The target is large ribosomal subunit protein uL23.

Target sequence: MSHYDILQAPVISEKAYSAMERGVYSFWVSPKATKTEIKDAIQQAFGVRVIGISTMNVPGKRKRVGRFIGQRNDRKKAIVRLAEGQSIEALAGQA

Starting nanobody (VHH), numbered sequentially along the chain: QLQLVESGGGLVQPGGSLRLSCEASGFTIIDYAIVWYRQAPGKQRELVAYILNPTLFDYADSVKGRFTISRDNAKNTVYLQMNSLRPEDTAIYYCVTKTVEDGEPVEYWGKGTPVTVSS

Backbone model:
Amino acid sequence: MSHYDILQAPVISEKAYSAMERGVYSFWVSPKATKTEIKDAIQQAFGVRVIGISTMNVPGKRKRVGRFIGQRNDRKKAIVRLAEGQSIEALAGQA
Amino acid sequence: QLQLVESGGGLVQPGGSLRLSCEASGFTIIDYAIVWYRQAPGKQRELVAYILNPTLFDYADSVKGRFTISRDNAKNTVYLQMNSLRPEDTAIYYCVTKTVEDGEPVEYWGKGTPVTVSS
């Protein structure tokens, strides 16, 4: 799996934003990506060291399109901790 | 070796537009976040915009709605379209990437392209 396909979007929430002050970042990632692949993708893309990673699957929600009901695919969330003193400045400025 | 080269800067009147380019060599931009920074004389560097992929990009509040970041993977180039330019946008604009080489953080900076917005 290509590294650029692994990271999809930052997680936008008040909890995720607060965690960035403690070096903890949350991303939506490919459901097929392993923890090792996600760690490597973040380190390469942003020039940081990842010292911890957790992942969880988030079930897709149903979505109505006209008279039809579609279901979005399940998503995977990754929560990563960076080495002490490191941050991803680009993401921290999004608040 | 990894290199970034900016171009497209110049002198423009308020309300005008410029398109900056950041061409990369020595790597493919697909796997890297590309960040535009700017620095005016006597001021601190500030983040303007960044892009990693089509769904992971953003802008500083001061330029949101006026600037658009994009990339062309075939040309290995990131663009910053700057519209509705104001005198406070005057700065040297740098494209930057950070990565990890042999376990160590490394930054690569372009030389910068100057932008002057003045009547």
């Amino acid at each position: 799996m290509s590294h650029y396909d692994i990271l999809q979007a930052p997680v936008i929430s008040e909890k995720a934003y607060s965690a960035m002050e403690r070096g903890v970042y949350s991303f939506w990632v490919s459901p097929k990506a392993t923890k090792t692949e996600i760690k490597d993708a973040i380190q390469q893309a942003f020039g940081v060291r990842v010292i911890g990673i957790s992942t969880m699957n988030v079930p897709g929600k149903r979505k109505r399109v006209g008279r039809f009901i579609g279901q979005r695919n399940d998503r995977k969330k990754a929560i990563v901790r960076l080495a002490e003193g490191q941050s991803i400045e680009a993401l921290a400025g999004q608040a | 070796q990894l290199q970034l080269v900016e171009s497209g800067g110049g002198l423009v009147q308020p309300g005008g537009s410029l398109r900056l380019s950041c061409e990369a060599s020595g790597f493919t931009i697909i796997d890297y976040a590309i960040v535009w920074y700017r620095q005016a004389p006597g001021k601190q560097r500030e983040l303007v915009a960044y892009i990693l992929n089509p769904t992971l990009f953003d802008y500083a509040d001061s330029v949101k709605g006026r600037f658009t970041i994009s990339r062309d993977n075939a040309k290995n180039t990131v663009y910053l379209q700057m519209n509705s330019l104001r005198p406070e946008d005057t700065a040297i604009y740098y494209c930057v990437t950070k990565t990890v080489e042999d376990g160590e953080p490394v930054e690569y900076w372009g030389k910068g392209t100057p932008v002057t917005v003045s009547s």

All structures and outcomes here are computed, and none has been confirmed by experiment.

What happens to binding if we go with Y50L in the binder's CDR2?

Prediction: Binding gets weaker than in the starting design, which remains the current lead. The ring of Y50 rests against the target's A90 and L91. Leucine is also hydrophobic, but it is shorter and has no flat face, so it may cover this patch less well. The variant cannot be placed reliably on the target, which leaves its own contacts unknown.

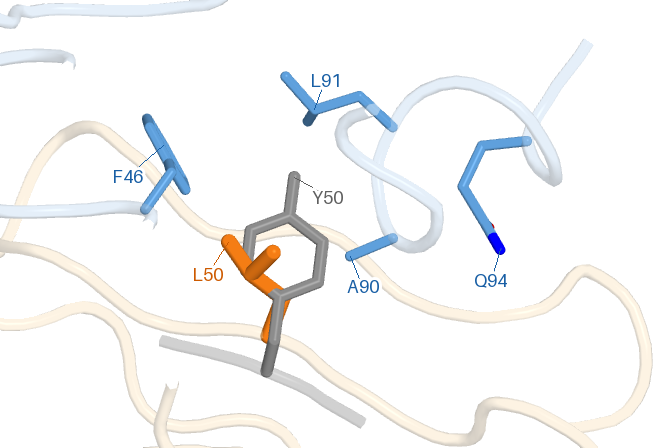
Y50L is shown with the old side chain in gray, the new one in orange, and target residues F46, A90, L91 and Q94 in blue. These views use one predicted model apiece and draw its polar contacts as dashes; some don't hold up in repeat predictions, and the text doesn't count them.

Could you say whether D58K, also in CDR2, is a favourable change for binding?

Prediction: No, it is unfavourable. In the current lead, D58 forms a hydrogen bond with the target's Q94. Lysine reverses the charge, lengthens the side chain and cannot accept a hydrogen bond at its tip. Any of these might matter, and there is no trustworthy model of the new complex to tell them apart.

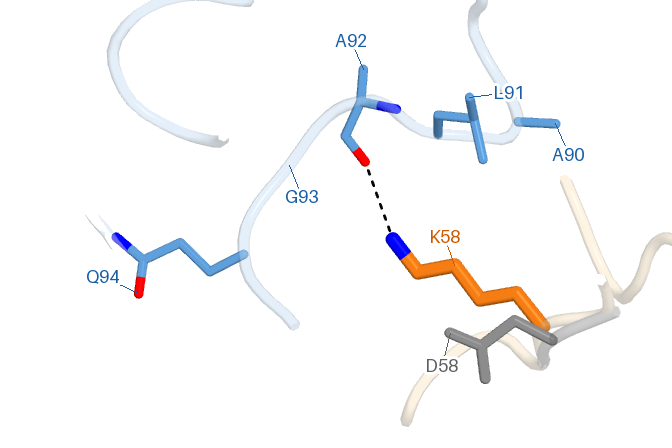
D58K is shown beside the target stretch from A90 to Q94.

What happens to binding in the variant that combines Y50E in CDR2 with P105L in CDR3?

Prediction: It likely goes down. Glutamate puts a charge where Y50 covers the nonpolar target residues A90 and L91, which is plausibly costly. Leucine replaces a proline that only grazes the target's G47 and Q86. The variant's position is uncertain, and the loss cannot be assigned to either replacement alone.

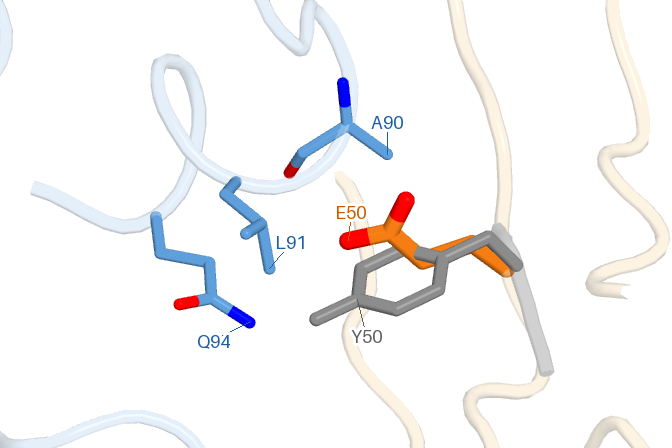
Y50E is laid onto the earlier design's pose, near target residues A90, L91 and Q94.

Is the variant with L56S in CDR2 predicted to be the better binder here?

Prediction: No, it is predicted to be worse. L56 lies against a largely hydrophobic surface made of the target's L7, Q8, A9, P10 and F27. Serine is small and polar, and probably leaves much of that surface uncovered, although no dependable structure emerges to show it.

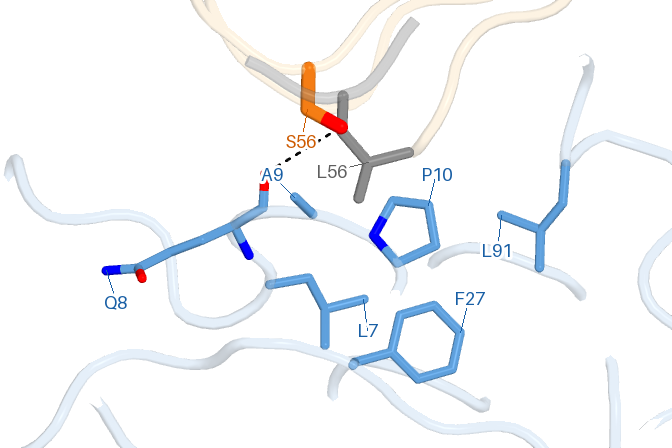
L56S is shown with target residues L7 to P10, F27 and L91.

Might the Y50F variant be expected to bind the target more poorly?

Prediction: No, binding should be similar, and the current lead stays as it is. Phenylalanine meets the target's A90 and L91 just as tyrosine does, and the binder's framework residue L47 picks up a contact with target E89. Taken with Y50L, this suggests that the aromatic ring does the work at position 50 and the hydroxyl is dispensable.

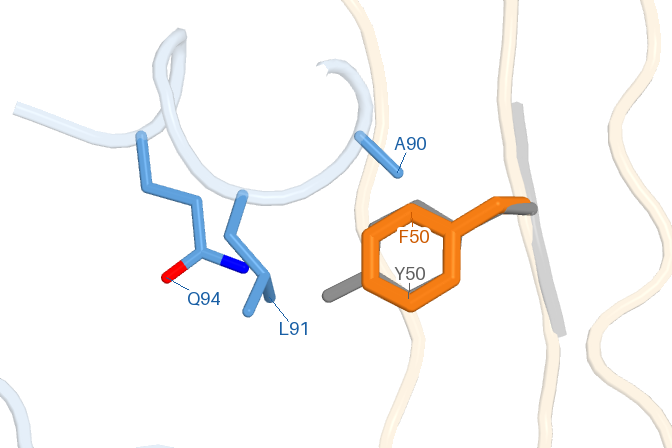
Y50F is shown with target residues A90, L91 and Q94.

What happens to binding if we go with Y50N and N53H together in CDR2?

Prediction: Binding gets weaker. Y50N removes the ring that covers the target's A90 and L91. N53H puts a bulkier side chain in place of an amide that hydrogen-bonds to the backbone of target L7. Either could contribute, but they arrive together and the resulting complex is poorly defined.

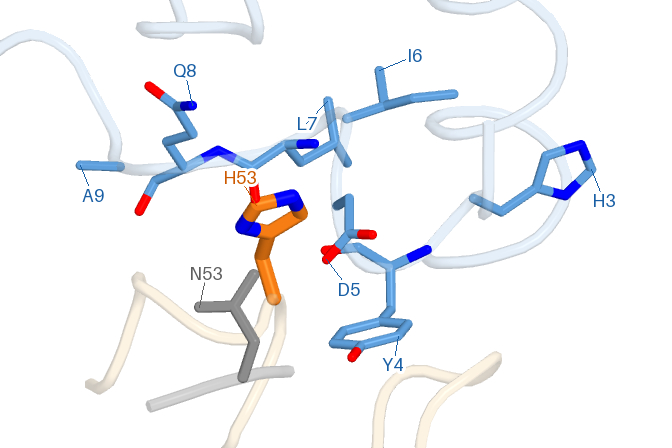
N53H is laid onto the earlier design's pose, beside target residues H3 to A9.

Would you call Y32G in CDR1, paired with K98T in CDR3, favourable for binding?

Prediction: No, the pair is unfavourable. Y32 leans on the target's Q44, while K98 makes a main-chain hydrogen bond with the backbone of target G47. Glycine removes a side chain and adds flexibility, and the branched threonine might shift the backbone at position 98. With no reliable placement for the variant, the share of each remains open.

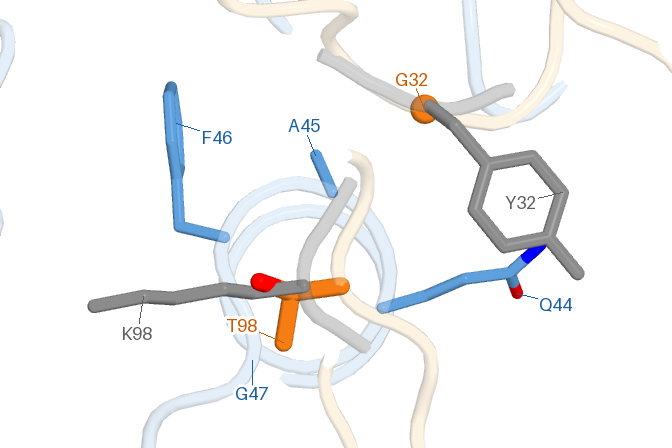
K98T and Y32G are laid onto the earlier design's pose, with target residues Q44 to G47.

What happens to binding in the N53I variant?

Prediction: It likely goes down. The side chain of isoleucine has no polar group, so it cannot keep the hydrogen bond from N53 to the backbone of target L7. That loss is a reasonable explanation, though only an inference, since the variant does not settle convincingly on the target.

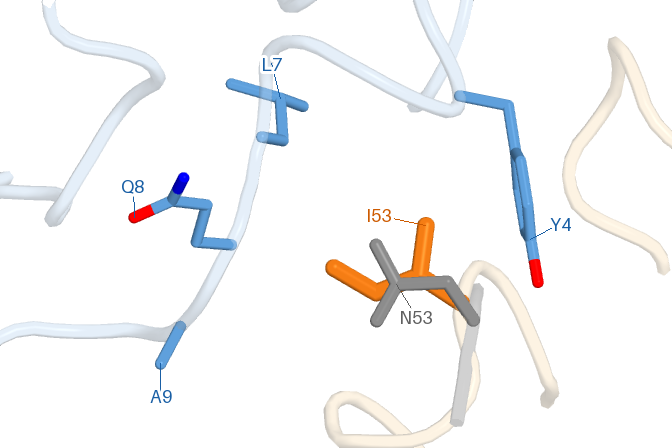
N53I is shown with target residues Y4, L7, Q8 and A9.

Is the Y32W variant predicted to bind better than the current lead?

Prediction: No, it is predicted to bind worse. Tryptophan keeps the aromatic character of Y32, but its larger ring system may fit badly beside the target's Q44. Its actual contacts are unresolved. Being aromatic does not seem to be enough at this CDR1 position.

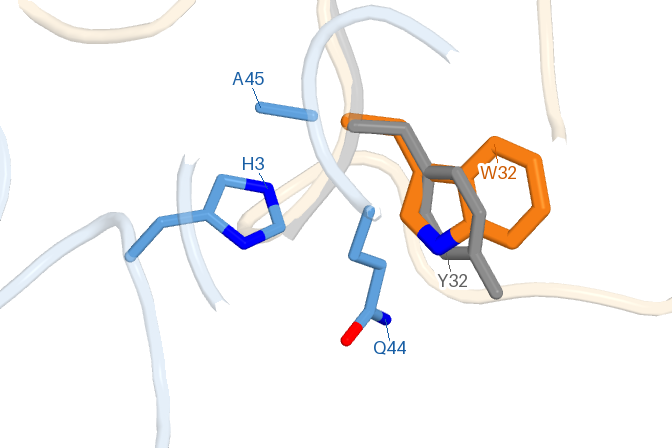
Y32W is shown with target residues H3, Q44 and A45.

Might the variant with P105S in CDR3 be expected to bind more poorly?

Prediction: No, it should bind better, and it becomes the current lead. Where proline only brushes the target's G47 and Q86, serine forms a hydrogen bond to the G47 backbone. Elsewhere, binder D31 gains a main-chain hydrogen bond with target A45, and binder K98 gains one to the backbone of target S87. Removing the rigid proline may let the binder seat itself more closely. The gain comes even though binder E107 now approaches the similarly charged target E89.

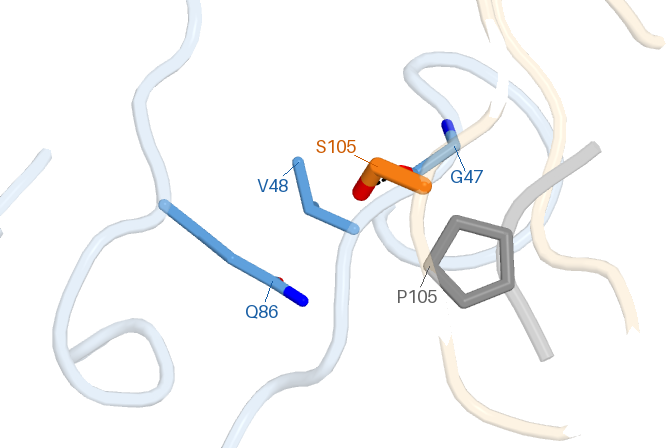
P105S is shown with target residues G47, V48 and Q86.

What happens to binding if we add D58T to the current lead?

Prediction: Binding gets much weaker. D58 now has only a glancing contact with the target's Q94, and the threonine variant yields no credible arrangement, so the contacts do not explain a loss this large. Both replacements tried here remove a negative charge, which may be relevant.

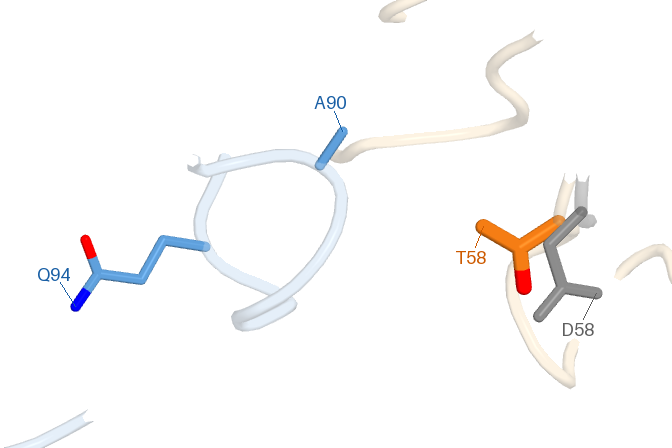
D58T is shown with target residues A90 and Q94.

Could you say whether D31I in CDR1 is a favourable change for binding?

Prediction: No, it is strongly unfavourable. D31 sits against the target's Q44, and its backbone hydrogen-bonds to that of target A45. Isoleucine could in principle keep a main-chain bond, but its branched, hydrophobic side chain may disturb the loop or suit these polar surroundings poorly. The modelled complex is too uncertain to check this.

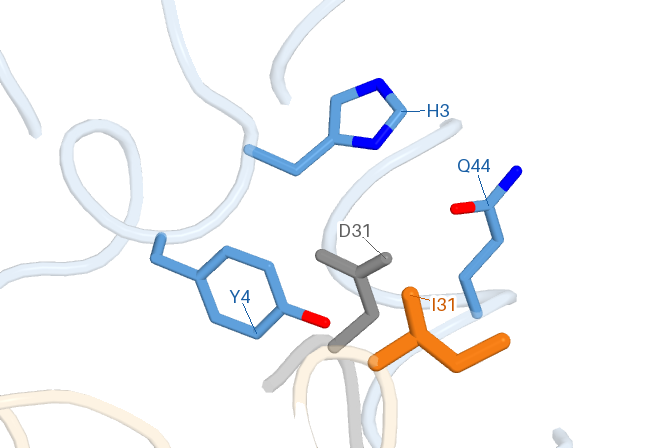
D31I is shown with target residues H3, Y4 and Q44.

What happens to binding in the variant with A33V in CDR1?

Prediction: It likely goes up, and A33V joins P105S in the current lead. Alanine makes a main-chain hydrogen bond with the target's A45 and touches target F46. Valine keeps both and also presses against A45, so its extra methyl groups probably fill a little spare room. The variant comes out ahead despite losing the salt bridge from binder R45 to target E89 and the contact between binder L52 and target F46.

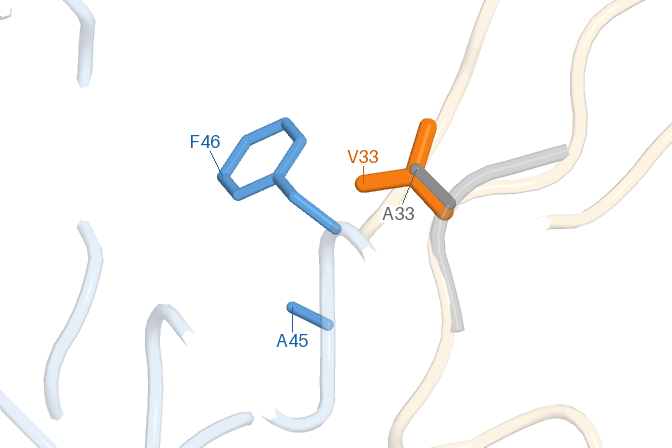
A33V is shown with target residues A45 and F46.

Is the variant with K98F in CDR3 predicted to be the better binder here?

Prediction: No, it is predicted to be far worse. In the current lead, K98 lies along the target's F46 and G47, shares a main-chain hydrogen bond with G47, and bonds to the backbone of target S87. Phenylalanine offers a nonpolar surface but lacks lysine's flexibility and charged, hydrogen-bonding tip. That is a plausible cause, although where the ring would sit is unclear.

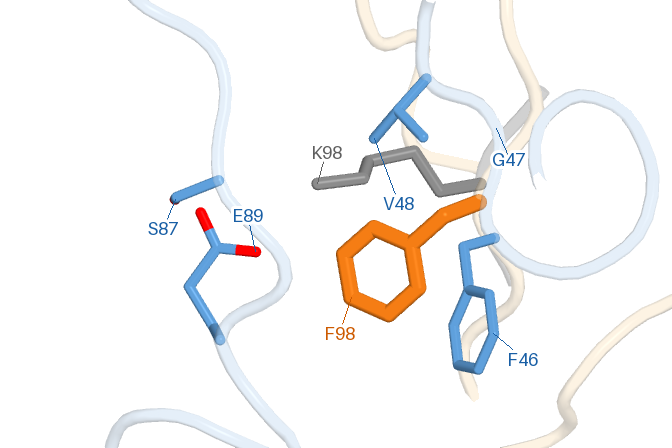
K98F is laid onto the earlier design's pose, with target residues F46, G47, V48, S87 and E89.

Might the S105Y variant be expected to bind the target more poorly?

Prediction: Yes, much poorer binding is expected. S105 hydrogen-bonds to the backbone of target G47. Tyrosine also has a hydroxyl, but carries it at the far end of a large ring, probably too far out to make the same bond. No well-defined complex results, so a preference for a small side chain is an inference.

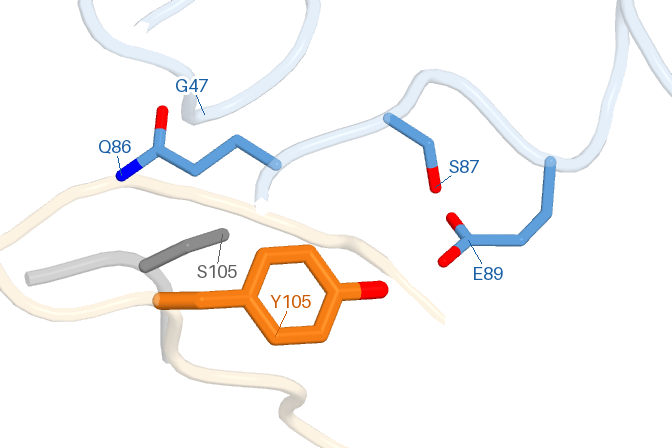
S105Y is laid onto the earlier design's pose, with target residues G47, Q86, S87 and E89.

What happens to binding if we go with Y32K in CDR1 and L56M in CDR2?

Prediction: It improves greatly, and both replacements pass into the current lead. K32 keeps tyrosine's contact with the target's Q44 and adds a hydrogen bond to its backbone. M56 still covers target L7 to P10 and also reaches target F27 and F46, which leucine does not in the preceding lead. The long, flexible methionine may follow this surface more closely. Binder K98 stops packing against target G47. Since neither replacement is tried alone, the credit belongs to the pair.

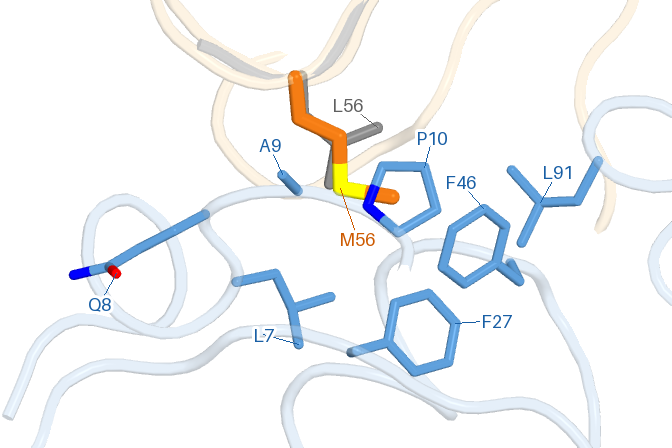
L56M is shown with target residues L7 to P10, F27, F46 and L91.

Would you call N53Y in CDR2 a favourable change for binding?

Prediction: No, it is unfavourable, and the current lead is kept. N53 now touches the target's Y4 and hydrogen-bonds to the target backbone at Y4 and L7. Tyrosine bonds to the backbone of target H3 instead, and lies against H3, Y4 and L7.

Other contacts shift as well. Binder D31 gains a hydrogen bond to target H3, and binder L52 trades target L7 for F46. Binder V33 loses its packing against target A45, and binder T55 loses its bond to the backbone of target Q8. The ring appears to make its new contacts at the expense of more useful ones.

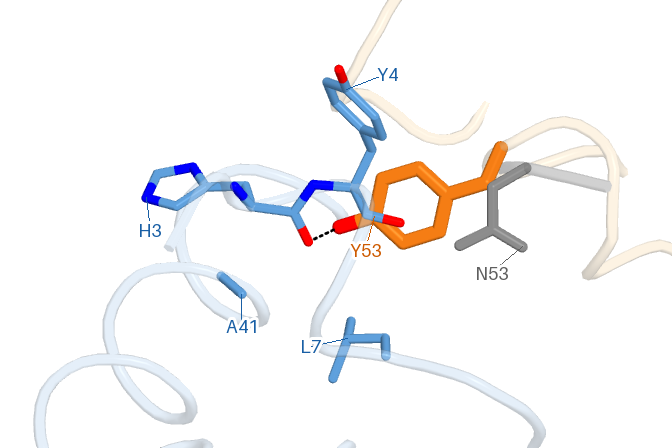
N53Y is shown with target residues H3, Y4, L7 and A41.

The best design overall carries Y32K, A33V, L56M and P105S. It is predicted to bind far better than the starting nanobody, and its interface is modelled with confidence.

Final sequence: QLQLVESGGGLVQPGGSLRLSCEASGFTIIDKVIVWYRQAPGKQRELVAYILNPTMFDYADSVKGRFTISRDNAKNTVYLQMNSLRPEDTAIYYCVTKTVEDGESVEYWGKGTPVTVSS

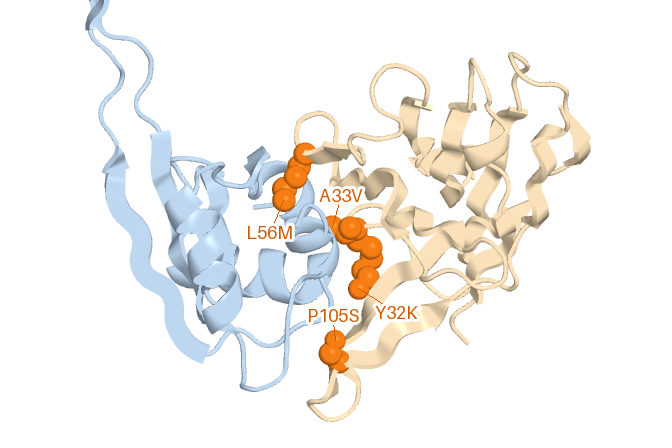
The whole final complex is shown with the target in pale blue, the binder in pale orange, and the side chains changed by Y32K, A33V, L56M and P105S as orange spheres.

Against this target, the predictions favour well-fitted nonpolar side chains combined with hydrogen bonds to the target's backbone. The nonpolar fit comes from an aromatic ring at binder position 50, either tyrosine or phenylalanine, over target A90 and L91. It also comes from valine at 33 against target A45 and F46, and from a long hydrophobic side chain at 56 across target L7 to P10, F27 and F46. Methionine at 56 is favoured in combination with lysine at 32.

For the hydrogen bonds, the predictions favour that lysine facing target Q44, asparagine at 53 facing target Y4 and L7, and a small serine at 105 facing target G47. They also favour keeping aspartate at 31 and 58, and lysine at 98, which in the final model bonds to the backbone of target S87 and forms a salt bridge with target E89.

They argue against losing the ring at 50, a small polar residue at 56, tryptophan at 32, isoleucine at 31 or 53, and bulky aromatic side chains at 53, 98 or 105.